The surface this binder covers, on a GIY-YIG nuclease family protein from Flavobacterium, is made of a helix and nearby loops. The target helix displays tryptophan and methionine alongside serine and arginines, while the loops add small nonpolar side chains and more positive charge. The binder, a 93-residue miniprotein, meets this surface with its second and third helices.

Target sequence: MQFCYLYIFTNVARTYLYIGATDDLTQKLEEHKLIACSSFSKEIHATHLIYFETFSKLSLAESRVAEIKKWKESQKWRLIMRANPCLSELLWLDSETTAA

Starting binder sequence: SEDEKEVKEAIKEIKAAVKELKKAVEKLEKGEGISVDEAIKILVQAHGKIQVKLEQLKDKGIESEELIKVAKEQLKEIGKLAKKIVKLAEAAQ

Predicted complex (target, then binder):
Amino acid sequence: MQFCYLYIFTNVARTYLYIGATDDLTQKLEEHKLIACSSFSKEIHATHLIYFETFSKLSLAESRVAEIKKWKESQKWRLIMRANPCLSELLWLDSETTAA
Amino acid sequence: SEDEKEVKEAIKEIKAAVKELKKAVEKLEKGEGISVDEAIKILVQAHGKIQVKLEQLKDKGIESEELIKVAKEQLKEIGKLAKKIVKLAEAAQ
Repeated sequence: MQFCYLYIFTNVARTYLYIGATDDLTQKLEEHKLIACSSFSKEIHATHLIYFETFSKLSLAESRVAEIKKWKESQKWRLIMRANPCLSELLWLDSETTAA
Repeated sequence: SEDEKEVKEAIKEIKAAVKELKKAVEKLEKGEGISVDEAIKILVQAHGKIQVKLEQLKDKGIESEELIKVAKEQLKEIGKLAKKIVKLAEAAQ
């Protein structure tokens, strides 16, 4: 079964949230890291995955993104804290990859 | 050494940030003039300060088992406080 995701990235300093939907979270992570490599300041780039939700369809993930974007910043962080109270960067590993 | 001074200062800053958060959560528990929203902001700021300090020392090539141990302990404490804030917020509904 192929999954779609709502994802939330943050920067190192935890000063902003980037919220989106994708059917390929590995690719999205790579895109965010490539943007950070091409910039003078790493601190404003949302390269840390800190939250995700899984959906069967991209449209469901997109609907969830639209809902969460309406919330206050504190409510977004509260959602994240409930699932990831340590606010740690989540490891997204492709279990099929042989990259060491 | 210069590296040891940097590590000691980083540890002090990390502990101070978490101490400030602990005080905020205590006030929240007592209903003493701090909101859930404010406590969340303080928590996020404390976490961000730890992450920035760790990255700064890593960028300088400074590695310290003591710093890593303290940071892990403080981040775990932040996690406990985060759970408490969420629980308090749910109880207020």

All structures and outcomes here are computed from models of the interface, not measured. Each mutant is made from, and compared with, the best design so far, which at first is the starting design.

What does E55D, in the binder's second helix, do? It reduces predicted binding and is not kept. Glu55 rests against the target's Val12, and so does the shorter Asp55, so the contacts do not explain the loss. Aspartate holds its charge close to the backbone and generally suits helices less well than glutamate, which may contribute.

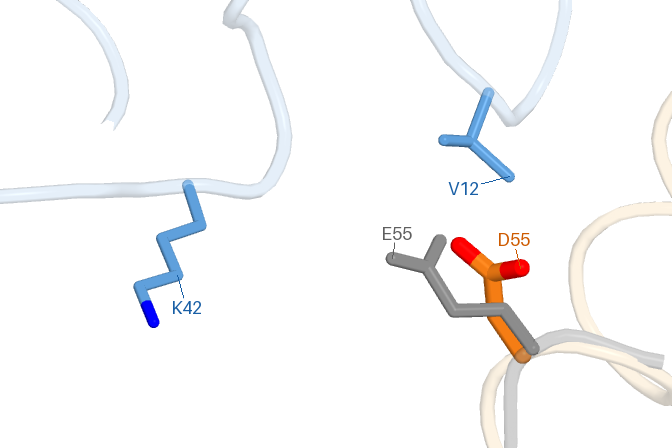
E55D near the target's Val12 and Lys42, with the old side chain in gray, the new one in orange and target residues in blue. Each close-up shows one of several predicted models, with close polar atoms joined by dashes; only those that persist from model to model count as bonds in the text.

How does A82M, in the third helix, fare? This mutant is predicted to bind far worse and is discarded. The binder's Ala82 fits against the target's Met81 and Pro85, but with methionine there the binder cannot be placed reliably. A likely reading is that the space holds a methyl group and cannot take a long side chain, even a nonpolar one.

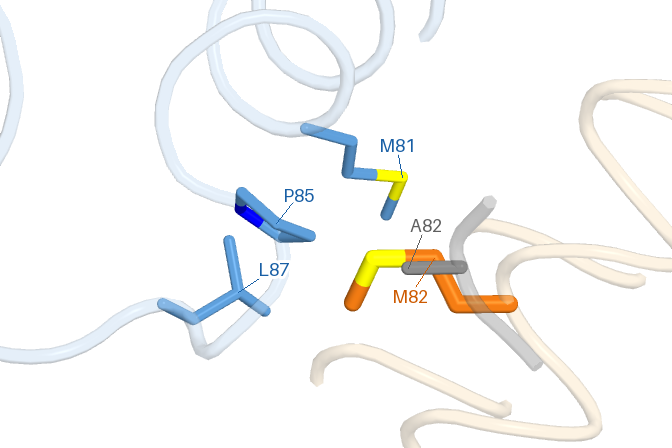
A82M with the target's Met81, Pro85 and Leu87.

What follows from I85V, one turn along the same helix? Predicted binding is about unchanged, and the binder retains Ile85. Both isoleucine and valine contact the target's Met81. Valine is a carbon smaller but still branched and nonpolar, which seems sufficient here.

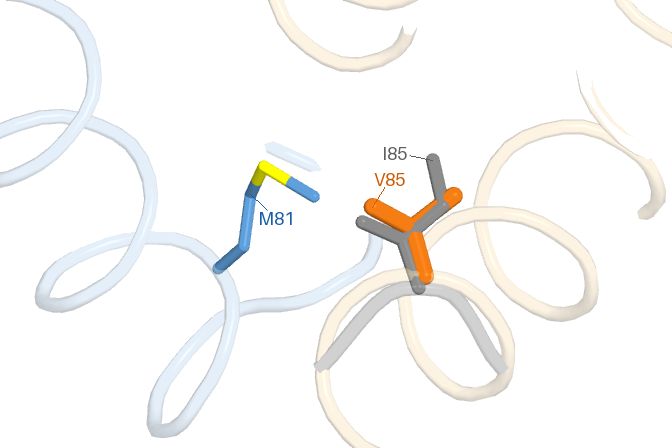
I85V beside the target's Met81.

What happens with E55I, in the second helix? The mutation is predicted to be harmless, but brings no clear gain and is not adopted. Ile55 lies against the target's Val12 as Glu55 does. Giving that valine a fully nonpolar partner apparently adds little.

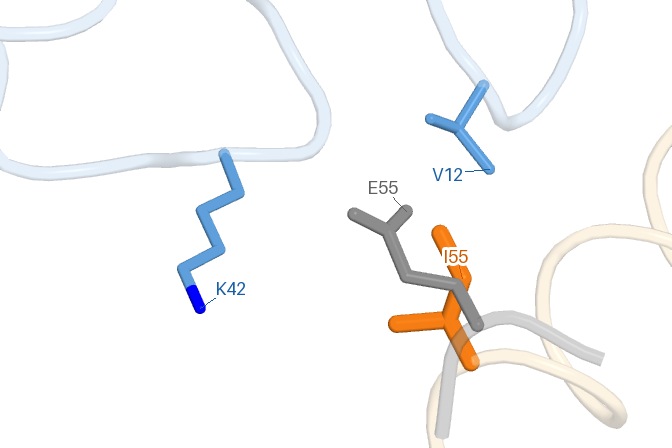
E55I with the target's Val12 and Lys42.

And E55T, at the same position? It is computed to be roughly neutral, so Glu55 stays. The smaller threonine only grazes the target's Val12, suggesting that close contact from this position matters little. Shortness alone is therefore unlikely to explain the aspartate result.

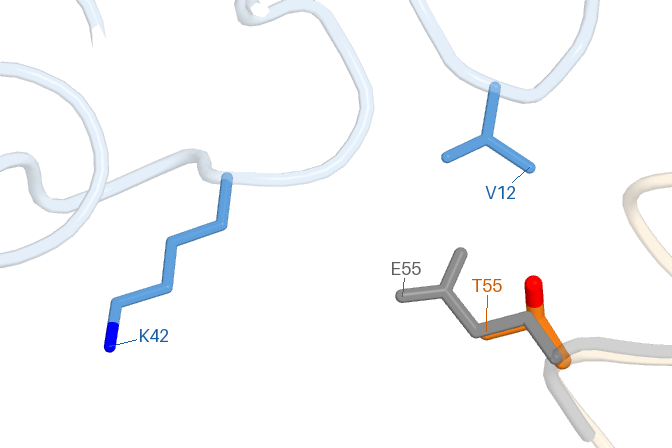
E55T with the target's Val12 and Lys42.

How does the design respond to I40F, in the second helix? Predicted binding is sharply reduced, and the mutation is dropped. The binder's Ile40 nestles among Ser74, Trp77, Arg78 and Met81 on the target helix, whereas the mutant yields no dependable bound arrangement. Phenylalanine is also hydrophobic, but its broad, rigid ring probably does not fit among these neighbors.

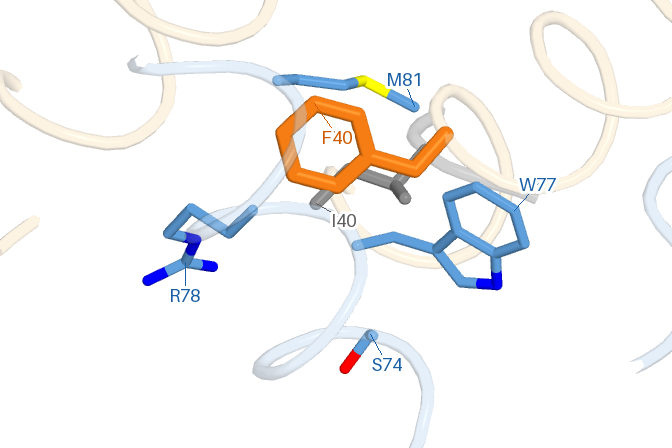
I40F with the target's Ser74, Trp77, Arg78 and Met81.

What is the effect of L75W, in the third helix? It is predicted to be very harmful and is set aside. Leucine and tryptophan both make only glancing contact with the target's Cys86, so the contacts offer no explanation. The large indole ring may be hard to accommodate among the binder's own helices.

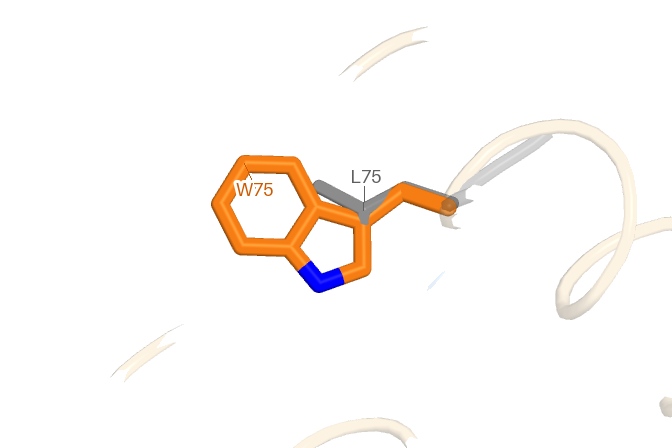
L75W, with no target residue close enough to be drawn.

What comes of G48A, in the second helix? The change is computed to be strongly unfavorable, and the binder keeps Gly48. Glycine just brushes the target's Val12, Ala13 and Arg14. Alanine presses against Ala13 and Arg14, while the binder's Gln51 loses its contact with Val12. The added methyl may act as a wedge where helix and loop need to lie close.

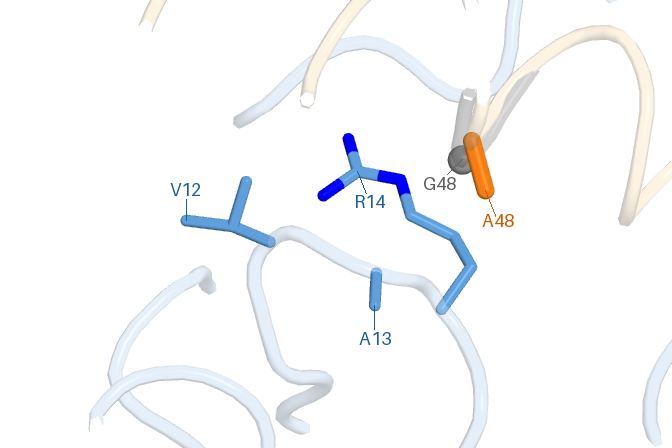
G48A beside the target's Val12, Ala13 and Arg14.

How does G79W, in the third helix, turn out? Predicted binding is greatly reduced, so this mutant is not carried forward. Gly79 lightly touches the target's Pro85 and Cys86, and tryptophan makes fuller contact with both. Elsewhere, however, the binder's Ile40 parts from the target's Ser74, and its Ala82 from the target's Met81. The ring seems to gain local contact by unseating other parts of the interface.

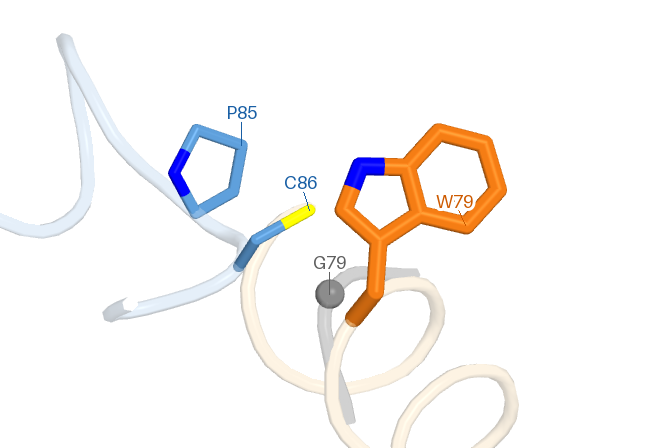
G79W beside the target's Pro85 and Cys86.

What does E90M do, near the end of the third helix? The mutant is predicted to bind much worse and is rejected. Glu90 forms a salt bridge with the target's Arg82, whereas uncharged methionine finds no lasting partner on the target. The binder's Ala82 also loses contact with the target's Met81, which suggests that the charge pair helps hold this helix in place.

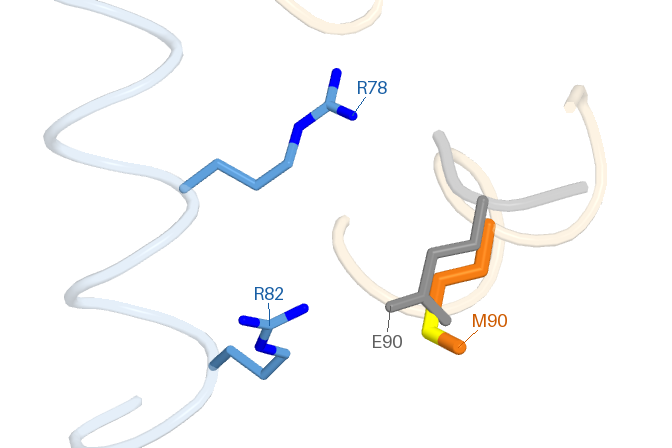
E90M with the target's Arg78 and Arg82.

What is the effect of L75T, in the third helix? Predicted binding is improved, and this mutant becomes the best design so far. Threonine, like leucine, only skims the target's Cys86, but the binder's His47 gains a hydrogen bond to the target's Arg14. A smaller residue at position 75 may let the helices settle better against the target. That inference also fits the poor result with bulky tryptophan.

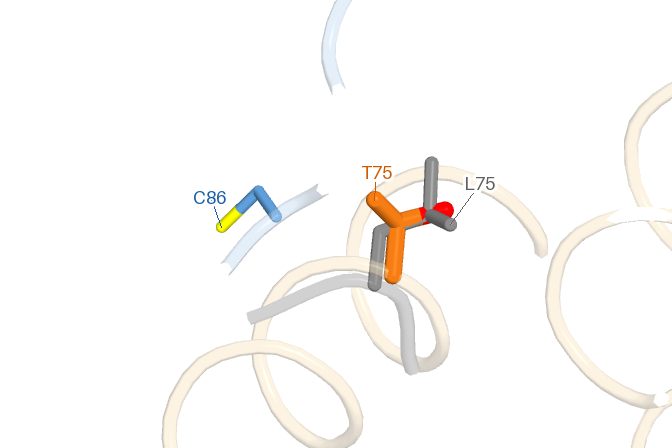
L75T near the target's Cys86.

With Thr75 in place, how does E55K in the second helix fare? Predicted binding is essentially unchanged, and the mutation is not kept. In the best design so far, Glu55 contacts the target's Val12 and forms a salt bridge with its Lys42. Lysine keeps the Val12 contact but loses the bridge, and the binder's Ile40 loses contact with the target's Trp77. Since even charge reversal is tolerated, this salt bridge appears to matter much less than the one made by the binder's Glu90.

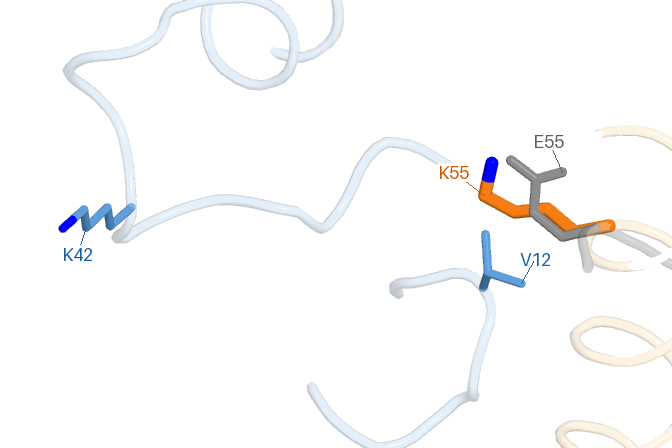
E55K with the target's Val12 and Lys42.

What happens with H47N, in the second helix? It is computed to be favorable and joins L75T in the best design so far. Like histidine, Asn47 hydrogen-bonds to the target's Arg14 and to the backbone of its Cys86, and lies against its Leu87. The gains are elsewhere: the binder's Gln51 now meets Arg14, and its Thr75 closes in on Cys86. The compact amide plausibly does the ring's polar work in less space, letting the surfaces draw together.

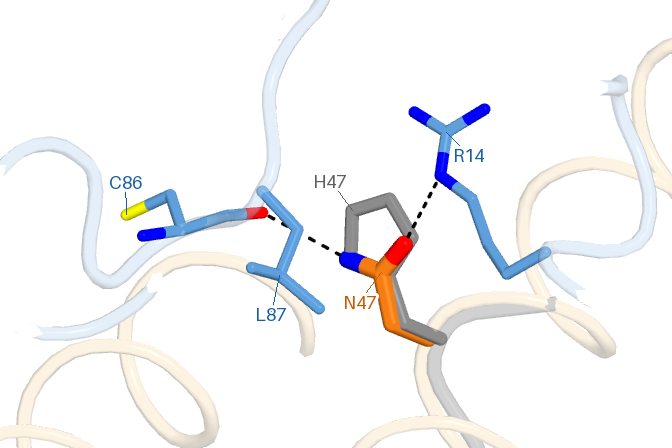
H47N with the target's Arg14, Cys86 and Leu87.

What follows from V86P, in the third helix? It is predicted to be severely harmful and is discarded. Val86 sits against the target's Met81 and Arg82, whereas proline makes only faint contact with the target's Arg78 and Arg82. The binder's Ala89 also leaves Arg78, and its Glu90 loses the salt bridge to Arg82. Proline lacks the backbone amide hydrogen that helices rely on, so it probably distorts this whole stretch.

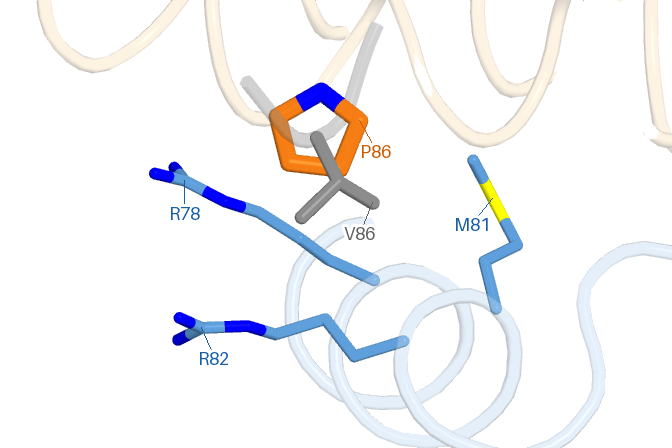
V86P with the target's Arg78, Met81 and Arg82.

What does Q93L do, in the loop at the binder's C terminus? Predicted binding stays about the same, and Gln93 remains. Glutamine scarcely reaches the target's Arg78, and leucine has no consistent contact with the target. The position seems too peripheral for this swap to count.

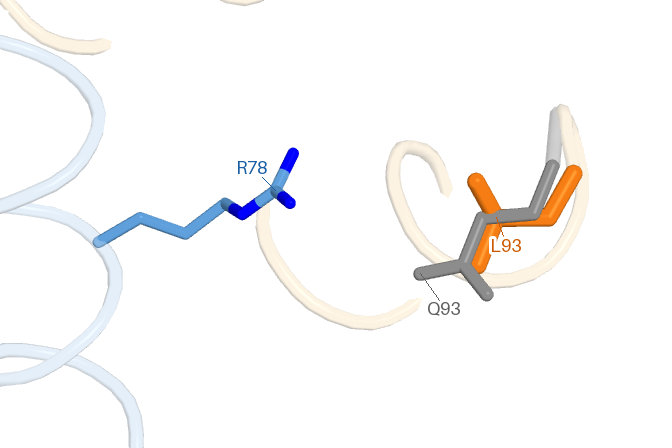
Q93L near the target's Arg78.

How does the design respond to V52Y, in the second helix? The mutant is predicted to bind about equally well and is not adopted. Val52 fits against the target's Val12 and Ala13. Tyrosine touches them only lightly, and the binder's Gln51 loses its contact with the target's Arg14. These losses do not explain the neutral result, though the ring may be tolerated because it can point toward solvent.

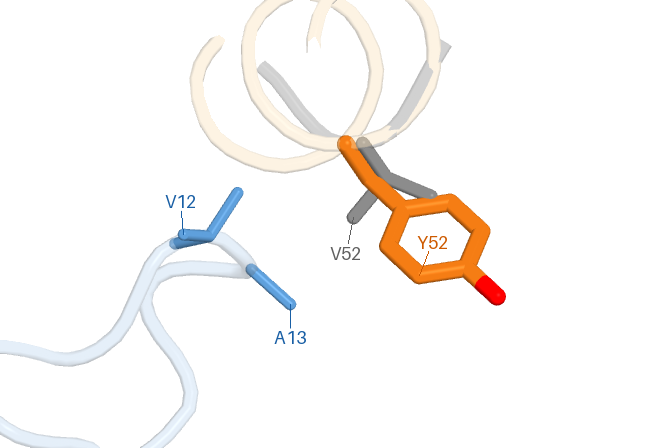
V52Y beside the target's Val12 and Ala13.

The best design overall carries L75T and H47N. It is predicted to bind better than the starting design, and its interface is modelled with confidence.

Final binder sequence: SEDEKEVKEAIKEIKAAVKELKKAVEKLEKGEGISVDEAIKILVQANGKIQVKLEQLKDKGIESEELIKVAKEQTKEIGKLAKKIVKLAEAAQ

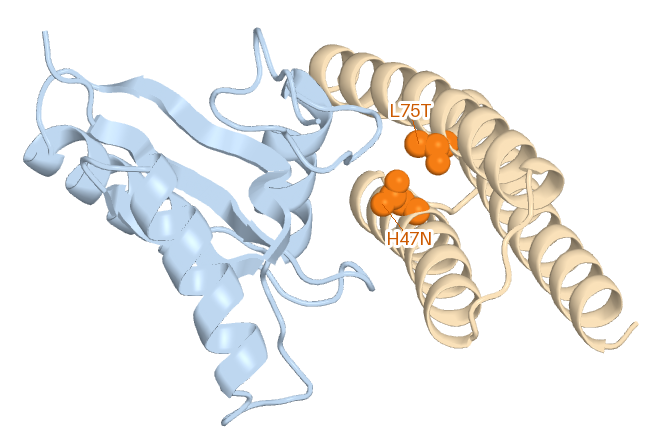
The whole final complex, with the target in pale blue, the binder in pale orange and the binder's changed side chains, Asn47 and Thr75, as orange spheres.

Against this target, the predictions favor closely fitting, modestly sized nonpolar side chains around the target's Met81, supplied by the binder's Ile40, Leu43, Ala82, Ile85 and Val86. The binder's Val44 and Ala89 extend this patch to the target's Trp77 and Arg78, respectively. Acidic residues flank it: the binder's Glu90 pairs with the target's Arg82, and the binder's Asp37, which no mutant tests, with the target's Lys72.

Facing the target's loops, the predictions favor compact residues: asparagine at binder position 47 to hydrogen-bond with the target's Arg14 and Cys86 backbone, threonine at 75, and glycine at 48 and 79. Binder positions 52, 85 and 93 tolerate the replacements tried without gaining from them, as does 55, except for aspartate. The changes to avoid, on these predictions, are added bulk at binder positions 40, 75, 79 and 82, even a methyl group at 48, proline at 86 within the third helix, and loss of the acidic side chain at 90.